# Mutating a nanobody against a Frateuria DUF3887 protein

The target was a DUF3887 domain-containing protein from unclassified Frateuria, possibly just one domain of it.

Target sequence: MPRLPALLLACLACGAGHASSLAAPCAGKASRLSETLAAHDYRGANAQLGVTMRIMFSPEQLQSNWESLTAAYGAYRSHAEAAVASDDGKDVIVRVPLSFAKGTKTLQVACSADGNGDISSLAFL

Starting nanobody, numbered sequentially: QVQLQESGGGLVQAGSSLRLACAATGSISSIRIMGWYRQAPGKQRGMVAIILRDDKIYYADSVKGRFTISRDNAKNTVYLQMNSLKPEDTATYYCHALGKRVDPRYWGFRAYWGQGTQVTVSS

Here is the predicted structure of the unmutated complex.
């Protein structure tokens, strides 16, 4: 059941015109961002961001923000597979569900053609 | 939301000066970084100059000493003074902003881009 809808969604993205060259790299960056934060590799997390975002989100800022999440929601446990939430050829939005001991948060990133395909938006939902 | 409008581009000879302006409207209190990127045909969009809310400034190495970014907070406008222009400065110049999300309960940023203004420097 879930495997078939996921494959159809990928085909629908291809069928809505040319499949966006941003989608797979953006999903990869979103997953790596989740994994580096969970591993306390804040330099690796910073490296997933576009240039302006890297200036704004130093490794120290990323650490502080991640520790605020674990303070609020308990120990990190796991993340689900990154999923493309939307792809209009110019912007791709990807979501990574995160599980903590006391709740869940979803990492949402955007990657934009205007930003060389780098992460240009970041939020925890 | 933030909207960015560029002005001041044009065609000039090498050695000339131009001043670009970018006016921001909308949720301007959320803006933490403003600045300029440029893109020449066949190249990726690259940072030129940015100014942070605390007035820290960063320049690309290729423009240091020739370009100056400044901000007029009363007009919510950033300027790029471009002196000693070279043919290699030919590009579309884009205003860029990074804004903090409005909801204080979680951290996050959003990138904003203008439509671009053409700068062409002839030899």
């Amino acid at each position: 059941m879930p495997r078939l809808p996921a494959l159809l969604l990928a085909c629908l993205a291809c069928g809505a015109g040319h499949a966006s060259s941003l989608a797979a790299p953006c999903a990869g960056k979103a997953s790596r961002l989740s994994e580096t934060l969970a591993a306390h590799d804040y330099r690796g997390a910073n490296a997933q961001l576009g240039v302006t975002m890297r200036i704004m989100f130093s490794p120290e800022q990323l650490q502080s923000n991640w520790e605020s999440l674990t303070a609020a929601y308990g120990a990190y446990r796991s993340h689900a597979e990154a999923a493309v939430a939307s792809d209009d050829g110019k912007d791709v939005i990807v979501r990574v569900p995160l599980s903590f001991a006391k709740g869940t948060k979803t990492l949402q990133v955007a990657c934009s053609a205007d930003g060389n395909g780098d992460i240009s938006s970041l939020a925890f939902l | 939301q933030v909207q960015l409008q560029e002005s001041g581009g044009g065609l000039v000879q090498a050695g000339s000066s131009l001043r670009l302006a970018c006016a921001a409207t909308g949720s301007i209190s959320s803006i933490r970084i403003m600045g300029w990127y440029r893109q020449a045909p066949g190249k990726q969009r690259g940072m030129v100059a940015i100014i942070l809310r605390d007035d820290k400034i960063y320049y690309a190495d290729s423009v240091k000493g020739r370009f100056t970014i400044s901000r007029d907070n009363a007009k919510n406008t950033v300027y790029l003074q471009m002196n000693s222009l070279k043919p290699e400065d030919t590009a579309t110049y884009y205003c860029h902003a990074l804004g903090k999300r409005v909801d204080p309960r979680y951290w996050g940023f959003r990138a904003y881009w203008g439509q671009g203004t053409q700068v062409t420097v002839s030899s």

All structures and binding outcomes here were predicted by computer, not measured.

## Step 1: Gly108Ile

Gly108Ile, in CDR3, flagged predicted affinity as down against the starting design, the initial reference. The glycine had only grazed the target's Leu122. The mutant yielded no reliable pose, so contacts could not explain the loss.

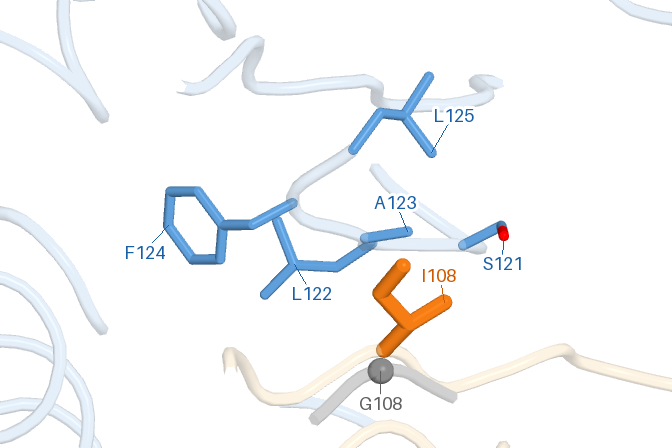
Gly108Ile overlaid on the reference pose near target Ser121 to Leu125, with the old side chain gray, the new orange and target residues blue. These views use one predicted model apiece and draw its polar contacts as dashes; only those that persist from model to model count as bonds in the text.

## Step 2: Phe109Tyr

Phe109Tyr, in CDR3, left modelled binding essentially where it was. Both rings lay against the target's Met56 and Phe57, with a backbone hydrogen bond to its Ser121, suggesting that the added hydroxyl contributed little. The reference stayed.

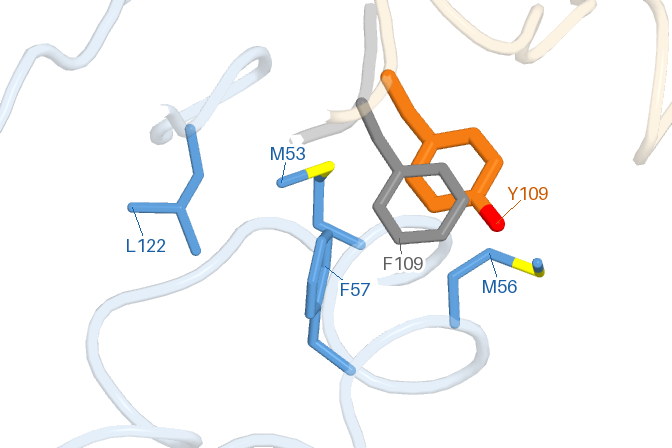
Phe109Tyr beside target Met53, Met56, Phe57 and Leu122.

## Step 3: Arg32Tyr

According to the model, Arg32Tyr in CDR1 likely diminished binding, and it was dropped. The arginine had rested on the target's Met56. A rigid ring may fit there less readily than a flexible chain, though the mutant's pose was too uncertain to tell.

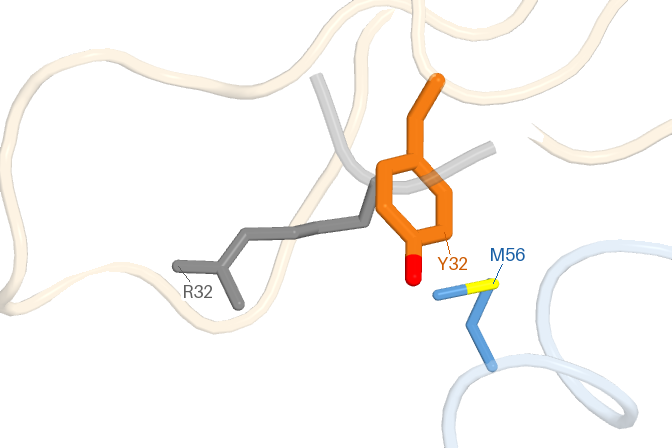
Arg32Tyr beside target Met56.

## Step 4: Leu52Tyr

For Leu52Tyr, in CDR2, the predicted affinity signal fell sharply, and the reference stood. Leucine had made a hydrophobic contact with the target's helical Ile55. Tyrosine was perhaps too bulky, but no trustworthy pose emerged.

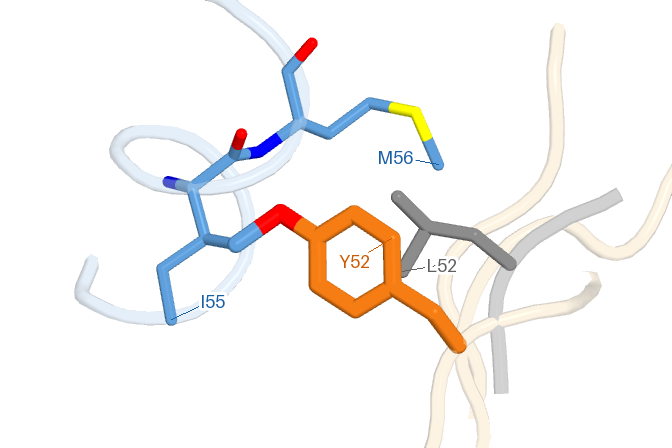
Leu52Tyr beside target Ile55 and Met56.

## Step 5: His96Gln + Gly108Asp

His96Gln + Gly108Asp, both in CDR3, pushed computed binding in neither direction. His96 had packed against and hydrogen-bonded to the target's Thr52, which glutamine only brushed. Asp108 reached the target's Met53 and hydrogen-bonded to its Ser121, while the binder's Arg105 and Trp107 gained backbone bonds to the same strand. Gains and losses may have cancelled, and neither mutation was kept.

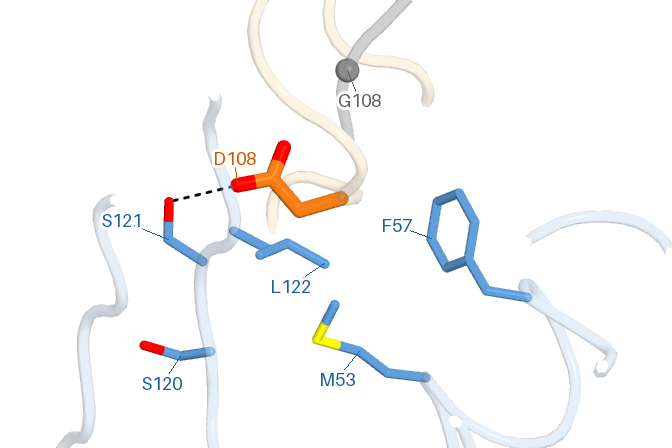
Gly108Asp near target Met53, Phe57 and Ser121, with the old binder overlaid on the new pose.

## Step 6: Arg32Trp + Gly108Val

The model suggested that Arg32Trp + Gly108Val likely weakened binding, so both were discarded. They put a large ring where arginine had met the target's Met56 and a branched side chain near its Leu122. This echoed steps 1 and 3, but neither change was isolated and the pose was unreliable.

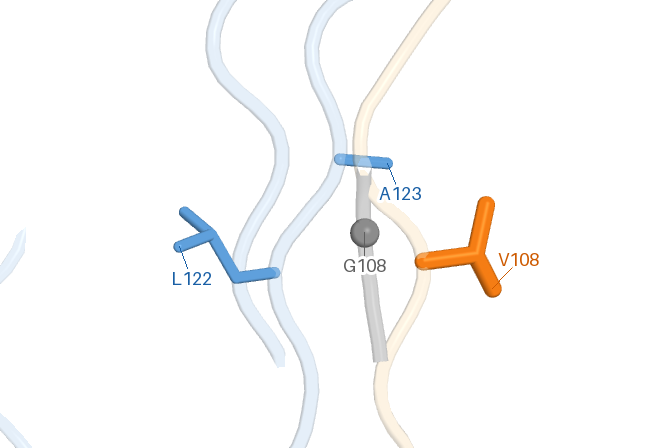
Gly108Val beside target Leu122 and Ala123.

## Step 7: Trp107Asp + Phe109Tyr

With Trp107Asp + Phe109Tyr, predicted affinity registered as flat, and the reference remained. The CDR3 tryptophan had covered the target's Phe57, Leu62, Asn65, Leu122 and Phe124, whereas aspartate just skimmed Leu122 and Ala123. Tyr109 preserved the phenylalanine's contacts. The contacts did not explain why losing so much packing cost so little.

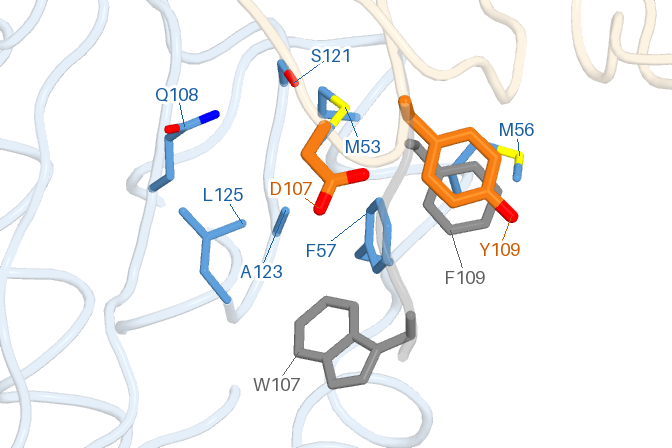
Trp107Asp + Phe109Tyr near target Met56, Phe57, Ser121 and Ala123.

## Step 8: Arg32Tyr + Ile33Leu

Arg32Tyr + Ile33Leu, in CDR1, pushed modelled binding downward and was not adopted. Both original residues had touched the target's Met56, and Ile33 also its Thr52. The mutant could not be placed with confidence. Since Arg32Tyr had been unfavorable alone, the leucine's effect remained unknown.

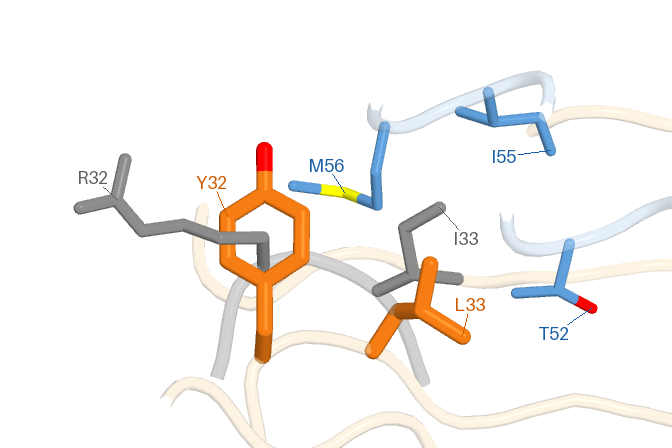
Arg32Tyr + Ile33Leu beside target Thr52, Ile55 and Met56.

## Step 9: Arg110His

By the model's account, Arg110His in CDR3 likely enhanced binding greatly, and this design became the reference. Arginine had made only glancing contact with the target's Ser120 and Ser121, while histidine settled against Ser121. The binder's Arg105 gained a backbone hydrogen bond to target Phe124 and packing against Leu125. Binder Phe109 gave up its contacts with target Phe57 and Ser121, and Leu52 gained one with Met56. The compact ring plausibly let CDR3 lie more favorably along the target strand.

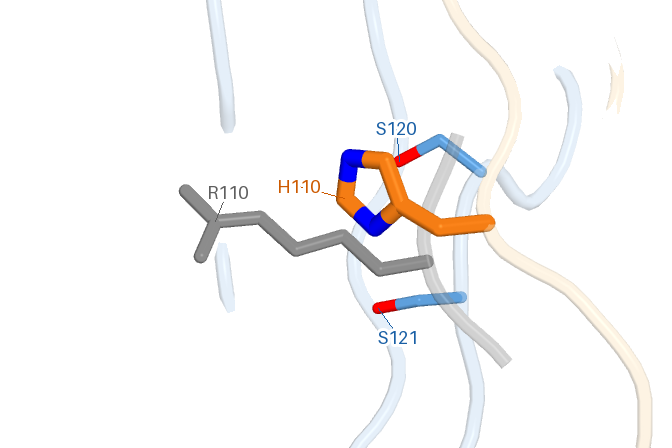
Arg110His beside target Ser120 and Ser121.

## Step 10: Phe109Tyr

On the His110 background, Phe109Tyr flagged predicted affinity as down and was left out. Tyrosine kept the contact with the target's Met56, added Phe57, and made backbone bonds to Ser121 and Leu122. However, the binder's Arg105 and Trp107 lost their backbone bonds to target Phe124 and Leu122, and Trp107 left target Trp66. The local gain apparently came at the expense of the rest of the loop.

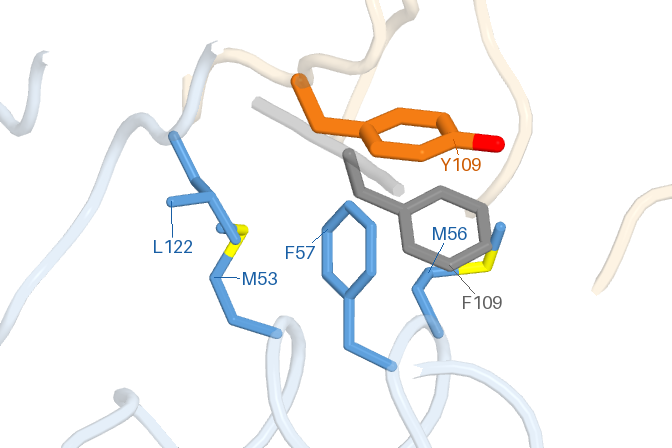
Phe109Tyr beside target Met53, Met56, Phe57 and Leu122.

## Step 11: Ile33Val + Leu52Asn

Ile33Val + Leu52Asn drove computed binding steeply downward, leaving the reference unchanged. In the binder, Ile33 had sat against the target's Thr52 and Met56, and Leu52 against Met56. Shortening one and making the other polar may have stripped hydrophobic cover from the helix. No dependable pose resulted, and the two effects could not be separated.

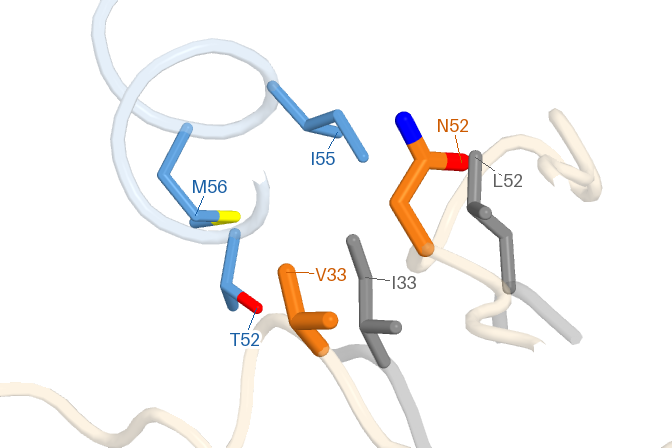
Ile33Val + Leu52Asn beside target Thr52, Ile55 and Met56.

## Step 12: Gly108Ile

The model indicated that Gly108Ile, now alongside His110, likely diminished binding severely, and it was rejected. Glycine had lightly touched the target's Phe57, whereas isoleucine leaned on Ala123. The binder's Arg105 lost its hold on target Phe124 and Leu125, and Tyr106 lost Ala123. As aspartate had been tolerated in step 5, albeit in a pair, the trouble may have been hydrophobic bulk branching next to the backbone.

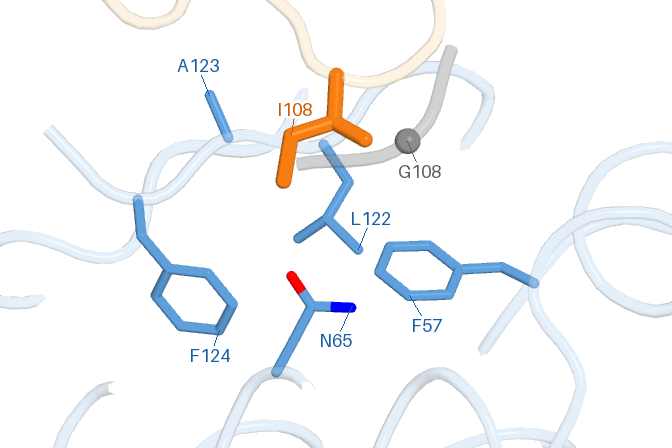
Gly108Ile near target Phe57, Leu122 and Ala123, with the old binder overlaid on the new pose.

## Step 13: Phe109Tyr + Ala111Ile

For Phe109Tyr + Ala111Ile, both in CDR3, the predicted affinity signal rose, and the pair entered the reference. Ile111 retained alanine's packing and backbone bond with the target's Ser120 and also reached its hydrophobic Met53. Tyr109 stayed on target Met56 and added Phe57 and a backbone bond to Leu122. In the framework, Tyr37 traded packing for a hydrogen bond with target Thr52, and Met47 met target Val51.

Because Phe109Tyr alone had lowered predicted binding on this background, the isoleucine appeared to make the difference, though it was never tested without the tyrosine.

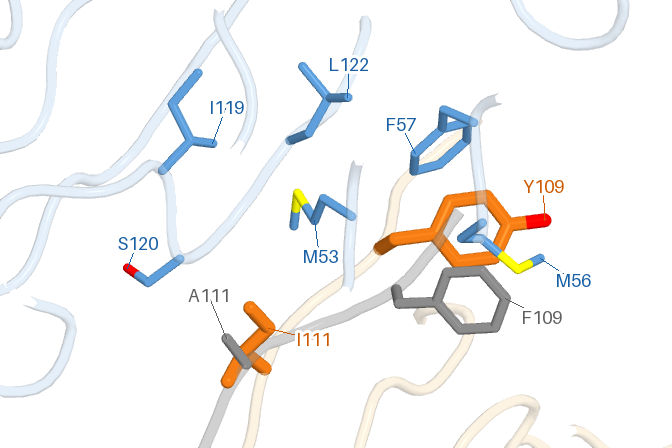
Phe109Tyr + Ala111Ile near target Met53, Met56, Phe57, Ser120 and Leu122.

## Step 14: Tyr106Pro

Tyr106Pro, in CDR3, hardly moved modelled binding and was not retained. Tyrosine had only brushed the target's Phe124 and Leu125, and proline made no lasting contact. The aromatic ring seemed dispensable.

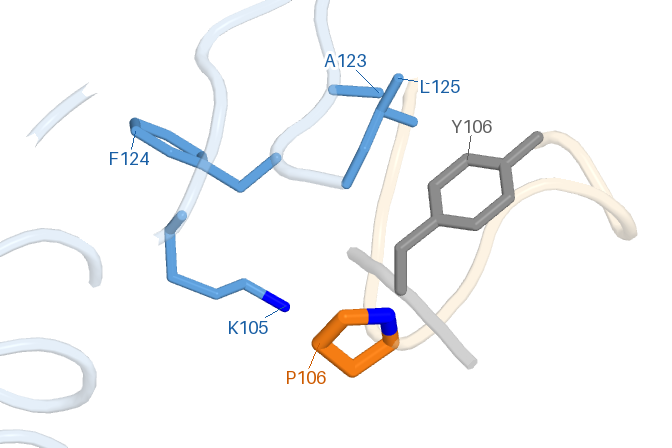
Tyr106Pro near target Lys105, Ala123, Phe124 and Leu125.

## Step 15: Tyr106Gly

From the model's output, Tyr106Gly likely enhanced binding, and it joined the reference. Glycine itself merely skimmed the target's Lys105, Phe124 and Leu125. The neighboring binder residue, Arg105, gained a backbone hydrogen bond with target Lys105 and packing against Leu125. Since proline had removed the aromatic ring without benefit, glycine's backbone freedom may have been what helped.

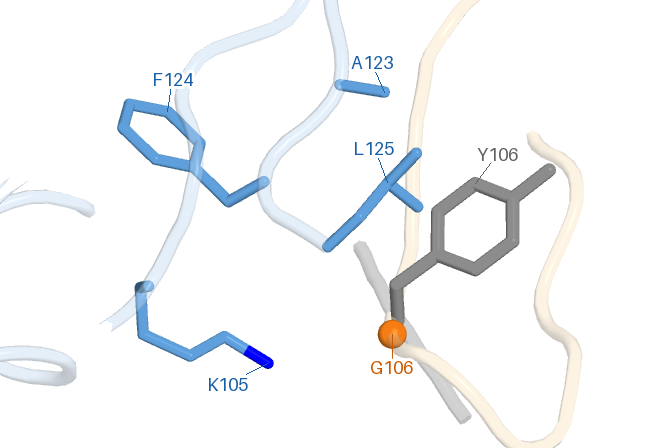
Tyr106Gly near target Lys105, Ala123, Phe124 and Leu125.

## The resulting design

The best design carried Tyr106Gly + Phe109Tyr + Arg110His + Ala111Ile. It was predicted to bind far better than the starting nanobody, with a confidently modelled interface.

Final sequence: QVQLQESGGGLVQAGSSLRLACAATGSISSIRIMGWYRQAPGKQRGMVAIILRDDKIYYADSVKGRFTISRDNAKNTVYLQMNSLKPEDTATYYCHALGKRVDPRGWGYHIYWGQGTQVTVSS

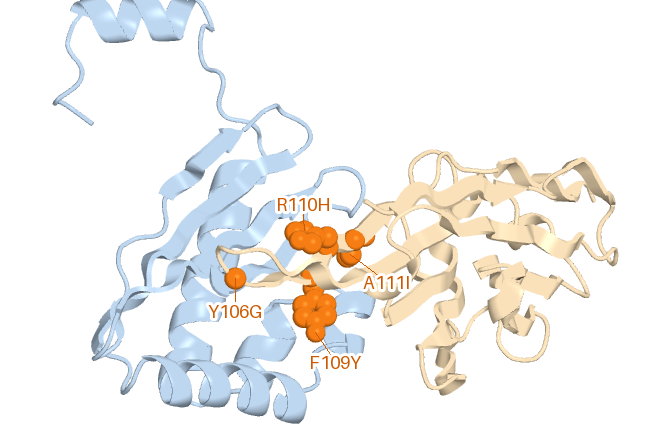
The final complex, with the target pale blue, the binder pale orange and the mutated side chains as orange spheres.

## What the predictions favored

The predictions favored hydrophobic cover for the target's helical stretch from Val51 to Met56. The binder's Ile33, Met47, Ile50, Leu52, Tyr58 and Leu98 supplied it, with Arg32 resting on Met56, while Tyr37 and His96 hydrogen-bonded to target Thr52. In the framework, Arg45 formed a salt bridge with target Asp114, and Gln44 and Trp113 packed against the same loop, although none of these three was varied.

The predicted gains all came from CDR3, where binder residues 107, 109 and 111 paired their backbones with target Phe124, Leu122 and Ser120. The favored side chains were a compact histidine at 110 against target Ser121, a hydrophobic isoleucine at 111 reaching Met53, an aromatic ring at 109 over Met56 and Phe57, and flexible glycines at 106 and 108. Tyrosine at 109 featured in a gain only alongside Ile111, and Trp107 appeared less essential than its contacts implied.

The predictions argued against isoleucine at binder position 108 and tyrosine at 32 or 52. Valine at 108, tryptophan at 32, leucine or valine at 33 and asparagine at 52 were also suspect, but appeared only in pairs.